The target is the probable chemoreceptor glutamine deamidase CheD from Candidatus Edwardsbacteria.

Target sequence: MSDQLIVKIADYKTARSPAIITTHGLGSCLAIIIYDPQMKTGGLAHVMLPEPDLARNQSNPAKFVTTALKELIQSLEGMGCSRIRMVSKLVGGANMFSKLLNSGKTSYSNIGQRNTLQAKQELNNYGIPVVAEDTGADYGRSVEFLTSSGTVVVHSFKAGMKEL

Starting minibinder sequence: DDDEEFEELLEKFKELIEELEEEIESVDFNDDAAIKLYANLTAAQDMLSFIEVIFGDPDDDDDEEDEEIIDEMKKEHKKLFKKFKKIIQ

This is the structural model for those sequences.
Amino acid sequence: MSDQLIVKIADYKTARSPAIITTHGLGSCLAIIIYDPQMKTGGLAHVMLPEPDLARNQSNPAKFVTTALKELIQSLEGMGCSRIRMVSKLVGGANMFSKLLNSGKTSYSNIGQRNTLQAKQELNNYGIPVVAEDTGADYGRSVEFLTSSGTVVVHSFKAGMKEL
Amino acid sequence: DDDEEFEELLEKFKELIEELEEEIESVDFNDDAAIKLYANLTAAQDMLSFIEVIFGDPDDDDDEEDEEIIDEMKKEHKKLFKKFKKIIQ
């Protein structure tokens, strides 16, 4: 019996197998997925911004790549997952307003790229490899993460369906 | 006051996102209506992120070009909100 979980913006959820964790509306936001294939347990965070300094309201750790990753990893470790076995997949990080935002001069330029780069840096610091990604471009994506296999199904109306 | 404008705009986009999320639960993913609904959700969530960045450091004015871009983004956010409000009502 497969549990169905939906992760909304600035939130995260974890689940044991079998579960499907879904999130929608990934533009510049990033879905960070972490999976322990031995425990068949994982989680998905839908983050908005790379780190708390970019926002006035910092009270929700799931809003930011840095703080969401810390909580997601700690939550998975509390469920018996091991950091040595964890792998990660990244989806999203698009530049939906590329014409307006590609000035290249400010910290708010290309938030999607910044989310992706921050996530890769943080995961590298944790020793967790990014084994697949579908990031960048200029279109929205939805994600289904299957804890039974670690498969991530990416849906977009522009690029169709892709398995990671 | 930029703080009041920020809070009002932030709250309006949060409400819009909640309404879009509720509507998504009731439609088939392959429906033509779902295509537009998912696109609107994506755009609204992106605008929420940009609102956070635009108003995140109001006292750091170190480039005139940044001010022009911020003004254009504020105009686009307000236009997008009006568009989505009409669609939802």

Every structure and binding outcome here comes from a computed prediction, and none is measured.

What is the net effect on binding when the starting design takes on D3→E + E21→K + A34→V + D66→L?

Prediction: a net loss. The binder shifts to a different pose. In its first helix, D3 and E21 give up salt bridges to the target's R56 and K8, and in its third, position 66 leaves the target's T106. V34 packs against the target's F157, but apparently cannot compensate. The starting design remains the current lead.

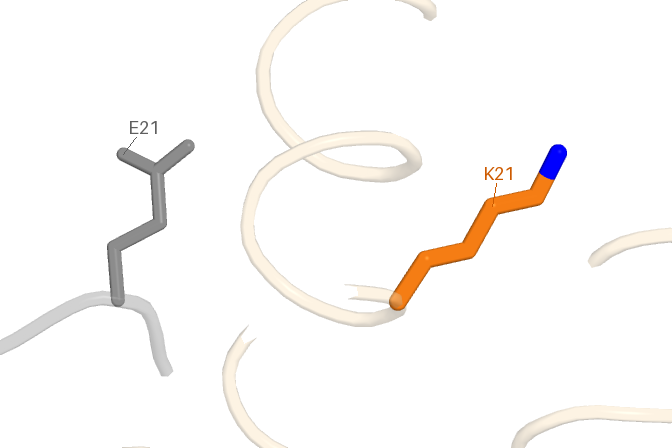
E21→K, with the old binder laid onto the new pose, the old side chain gray and the new orange; target residues would be blue, but none is close enough to draw. Throughout, dashed lines are the polar contacts of just the one model drawn; the text follows the consensus of the predictions, so the two can differ.

What is the verdict on Y38→P + F50→M + E52→N + V53→I: tighter, looser or the same?

Prediction: much looser. No reliable complex emerges, so only the old contacts can guide us. In the binder's second helix, Y38 rests on the target's H24 and F157, F50 and V53 meet a hydrophobic patch around its I111, and E52 pairs with its K63. Proline disrupts helices and is a natural suspect, though this step cannot single it out.

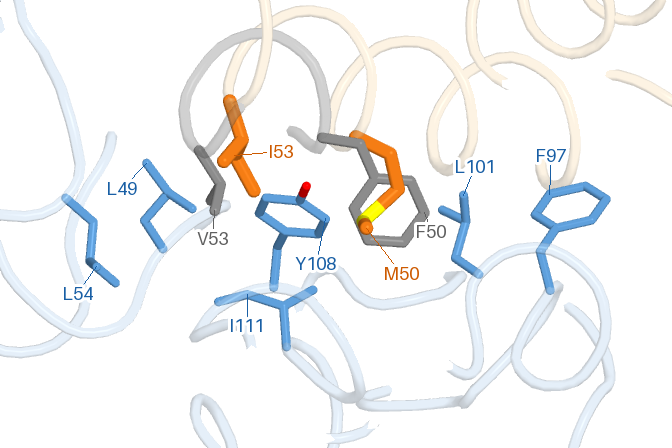
V53→I and F50→M, with target residues including F97, L101, Y108 and I111.

Should we expect Q45→D + P58→D + D63→N + I70→V to leave binding intact, or alter it?

Prediction: alter it, much for the worse. The binder's placement becomes uncertain. Its Q45, in the second helix, normally lies against the target's I9 and hydrogen-bonds to the backbone of H24 and G25. Aspartate is shorter and has no side-chain hydrogen to donate, which may matter. The binder also loses P58, a loop residue that leans on the target's R56.

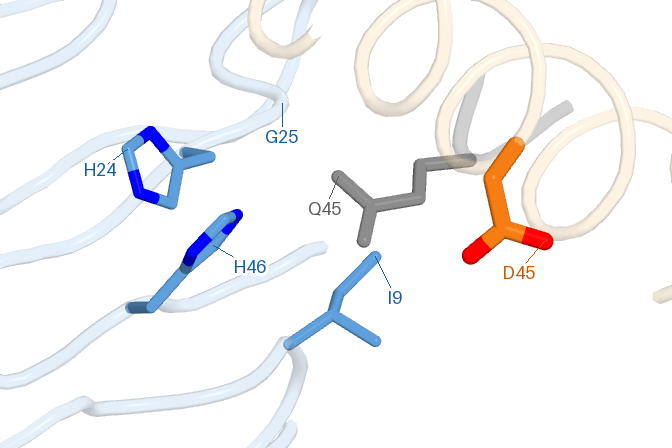
Q45→D, with the target's I9, H24, G25 and H46.

Is D3→F + E21→S + I35→G + L41→S worth pursuing for binding?

Prediction: no, it binds far worse. Again, no arrangement is convincing. The acidic partners of the target's R56 and K8 are gone, as are the second-helix side chains I35 and L41, which cover the target's F157 and H24–G25. Glycine and serine offer little packing surface and favor helices less, so both fold and interface may suffer.

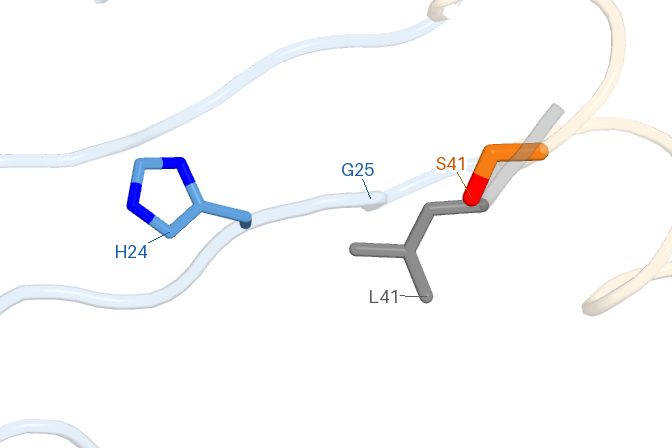
L41→S, with the target's H24 and G25.

What does A43→K do to binding overall?

Prediction: it brings a large gain. Neither alanine nor lysine at this second-helix position touches the target consistently in this comparison. Nearby, the binder's T42 picks up the target's M96 while D46 lets it go, and Y38 leaves the target's F157. The improvement belongs to this single change, but the contacts do not explain it. The K43 design becomes the current lead.

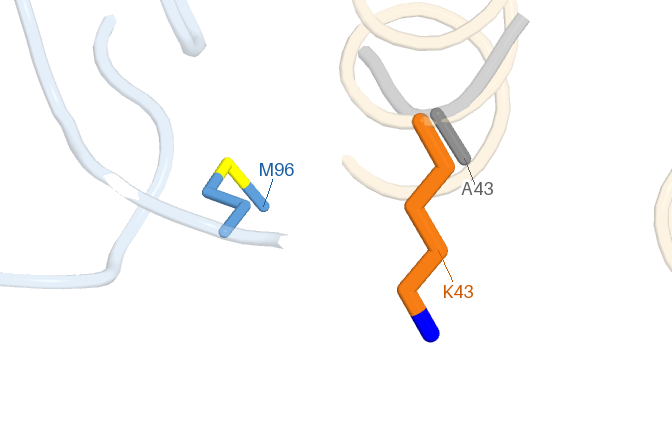
A43→K, with the target's M96.

With F50→M, is binding tighter, looser or the same?

Prediction: about the same. The binder's F50 sits against the target's F97, L101 and Y108; methionine keeps L101 and Y108 but releases F97. A flexible hydrophobic chain seems an adequate substitute for the ring on this patch. With no clear gain, the current lead keeps F50.

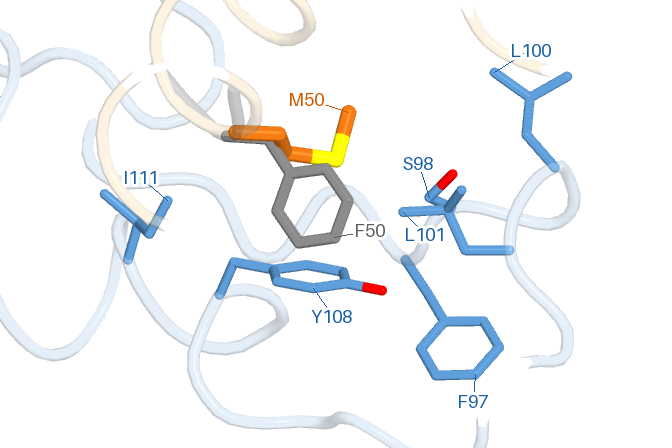
F50→M, with target residues including F97, L101 and Y108.

Would M47→K preserve binding, or shift it?

Prediction: preserve it, more or less. The binder's M47, in the second helix, touches the target's F97, whereas lysine finds no lasting partner. Neighboring contacts rearrange, with the target's M96 passing from the binder's T42 to D46. The contact between M47 and F97 looks dispensable, and the current lead stands.

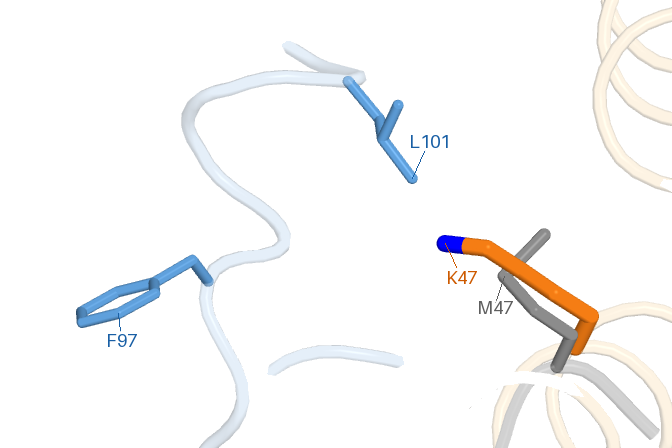
M47→K, with the target's F97 and L101.

Does I35→E merit following up?

Prediction: no, it binds worse. Glutamate still lies against the target's F157, as isoleucine does, but a charged group is probably a poorer match for that nonpolar ring. Farther away, the binder's V53 and F55 lose packing against the target's L49 and R56, respectively. Keeping a contact need not mean keeping its value, and I35 stays.

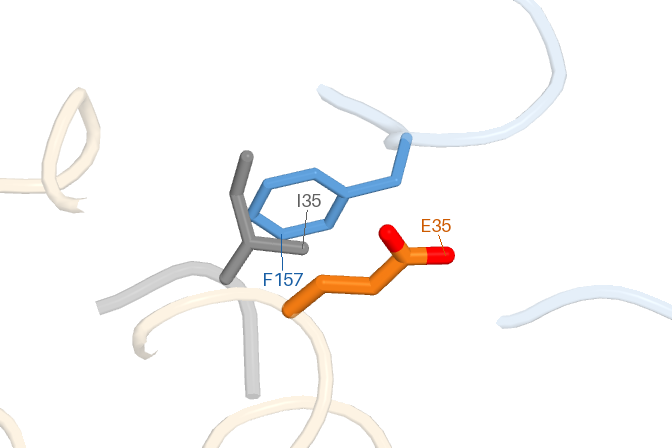
I35→E, with the target's F157.

What is the net effect of I24→G + T42→I + E52→R + V53→M?

Prediction: a large loss. The complex cannot be modelled with any assurance. In the current lead, I24 of the first helix grazes the target's H24, T42 fits against its G25 and M96, and V53 against its L49 and Y108. Arginine at 52 would put a positive charge where glutamate pairs with the target's K63. Repulsion is plausible, as are crowding and a glycine-weakened helix.

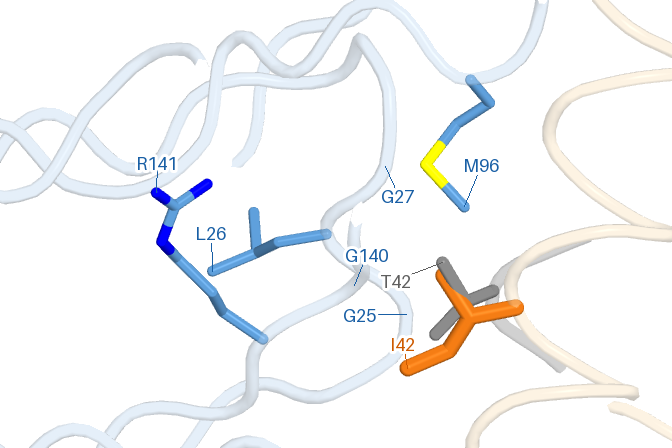
T42→I, with target residues including G25, M96 and G140.

How should we call D3→E + E21→K + S49→V + F55→L: tighter, looser or the same?

Prediction: looser. Binder position 3 loses its salt bridge to the target's R56, although E7 forms one instead, and K21 brings a like charge near the target's K8. L55 still packs on R56 but lacks the backbone hydrogen bond F55 makes. V49, in the second helix, gains packing on the target's M48, yet the losses appear to outweigh it. None of these changes is kept.

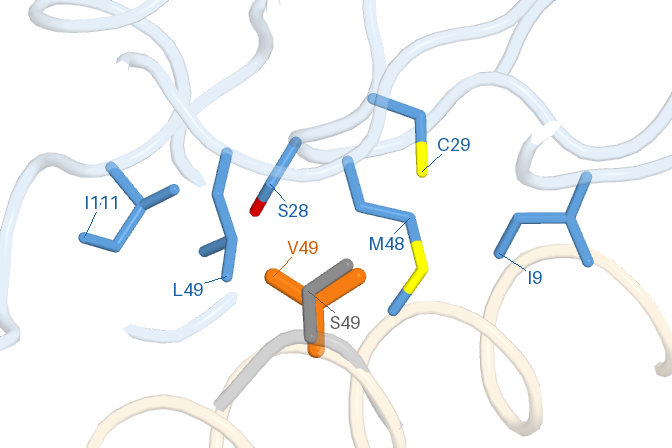
S49→V, with target residues including S28, M48, L49 and I111.

Does E21→R + T42→V + S49→V + V53→L leave binding intact, or move it?

Prediction: it leaves it roughly intact. R21 also puts a positive charge by the target's K8, but the binder's E18 now forms a salt bridge there. V42 trades the target's M96 for G140, V49 meets its M48, and L53 reaches its L49, L54 and I111. Gains and losses may cancel, so a positive residue at 21 is tolerable in some company. The current lead is unchanged.

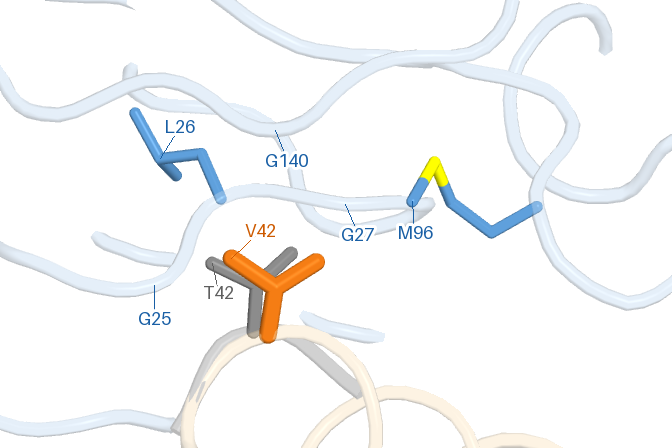
T42→V, with target residues including G25, M96 and G140.

Is E25→Q + Y38→S + F50→W + I54→V a variant to take further?

Prediction: no, it binds much worse. Q25, in the binder's first helix, retains contact with the target's I6, but S38 loses the target's H24 and V54 loses its Y108. Bulky W50 reaches the target's S109 and I111 while leaving F97, and the binder's Q45 drops its hydrogen bond to G25. Lost packing and crowding may both contribute.

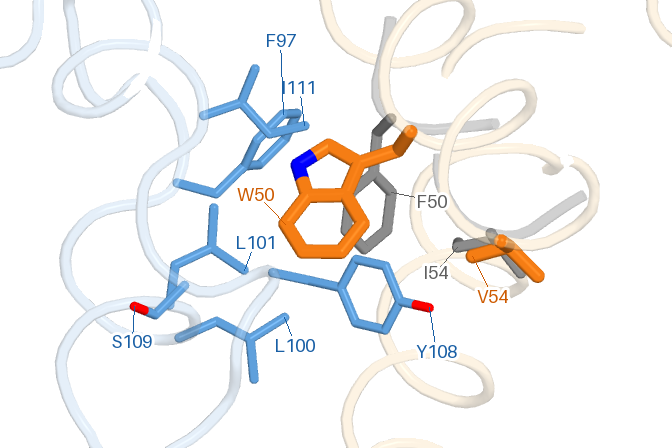
F50→W and I54→V, with target residues including F97, L101, Y108 and I111.

Where does binding end up after E21→F + I35→E + Y38→Q + L41→Y?

Prediction: at a large net loss. The contacts look respectable: F21 packs on the target's I6 and K8, Y41 keeps its H24 and G25, and Q38 hydrogen-bonds to its S142 and touches F157. However, position 38 leaves the target's H24, and I35→E is already unfavorable alone. These are likely costs, though the contacts hardly account for the size of the drop.

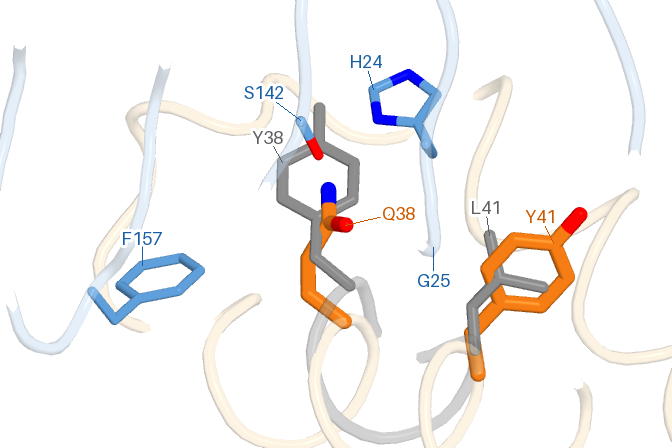
Y38→Q and L41→Y, with the target's H24, G25, S142 and F157.

Tighter, looser or the same for Y38→F + S49→V + F50→M + F81→M?

Prediction: tighter. F38 keeps an aromatic ring on the target's H24. Where serine only brushes the surface, V49 packs against the target's M48 and I111, and M50 settles among its F97, L100 and L101. M81, in the third helix, stays clear of the target. A better hydrophobic fit is a reasonable inference, but F50→M alone is neutral and the others are never isolated. All four pass into the current lead.

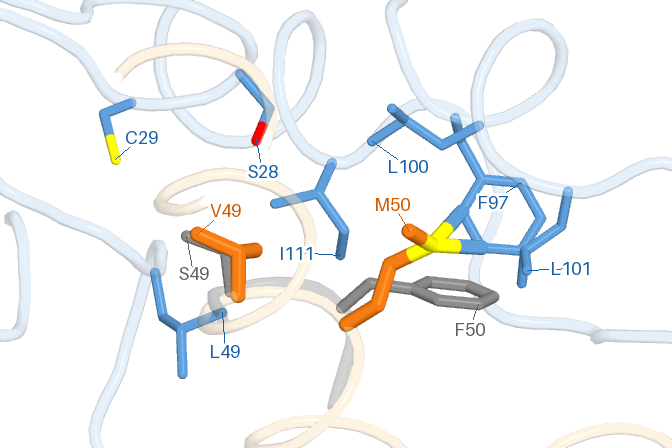
F50→M and S49→V, with target residues including F97, L100, L101 and I111.

Should we expect binding to hold steady or shift with D3→N + E21→L + Q45→R + E76→K?

Prediction: shift, sharply for the worse. No trustworthy bound structure results. The binder loses the acids that pair with the target's R56 and K8, and arginine may be too large for the place Q45 occupies against the target's H24–G25 backbone. E76, in the third helix, only skims the target's L100. The blame cannot be divided, and the current lead stays.

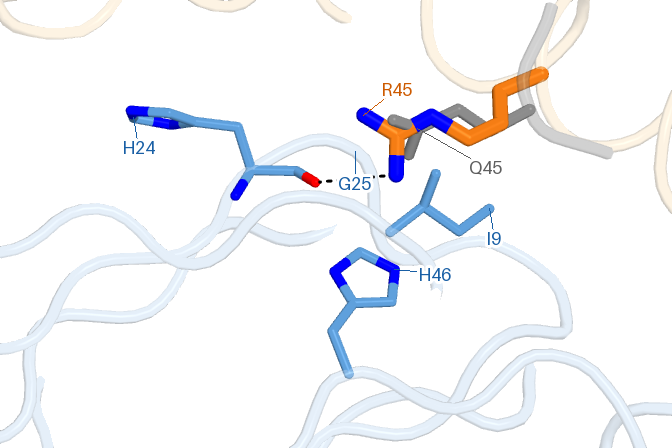
Q45→R, with the target's I9, H24, G25 and H46.

Is E67→Q worth pursuing?

Prediction: not for binding, which is essentially unchanged. Neither side chain at this third-helix position holds a contact with the target, so removing the charge presumably matters little. E67 is retained.

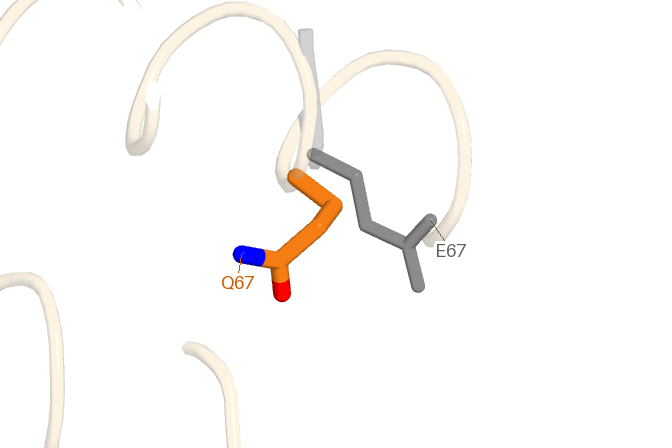
E67→Q, with no target residue close enough to draw.

The best design overall carries Y38→F + A43→K + S49→V + F50→M + F81→M. It has a confidently modelled interface and is predicted to bind far better than the starting design.

Final sequence: DDDEEFEELLEKFKELIEELEEEIESVDFNDDAAIKLFANLTKAQDMLVMIEVIFGDPDDDDDEEDEEIIDEMKKEHKKLMKKFKKIIQ

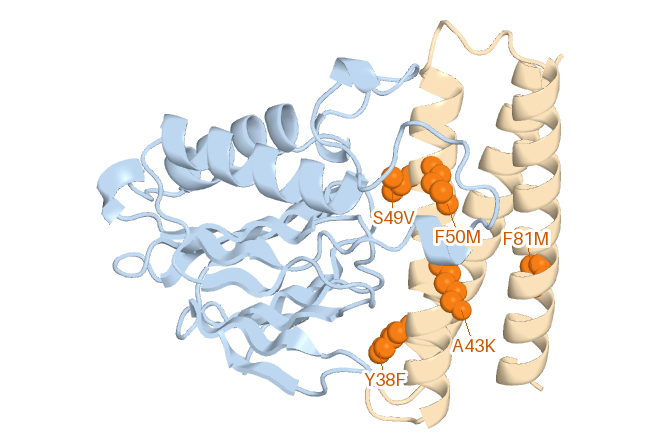
The final complex, with the target pale blue, the binder pale orange and the side chains that differ from the start as orange spheres.

So what does this target want? The predictions favor an interface carried by the binder's second helix. At its center, Q45 hydrogen-bonds to the target's H24–G25 backbone and D46, never varied, to its S28. Toward one end, they favor nonpolar I35 against the target's F157, with an aromatic ring at 38 and leucine at 41 against its H24. Toward the other, hydrophobic side chains at 48, 49, 50 and 53 cover the target's M48, F97, L100, L101, Y108 and I111. Lysine at 43 gives the clearest single gain and touches the target's L100 in the final model, though why it helps remains uncertain.

Around the edges, the predictions favor acids at binder positions 3, 21 and 52, facing the target's R56, K8 and K63, although 21 has some latitude. They argue against glutamate at 35. More tentatively, because these changes come only in groups, they argue against replacing Q45, putting proline or a polar nonaromatic residue at 38, placing tryptophan at 50, reversing the charge at 52, or introducing glycine into the helices.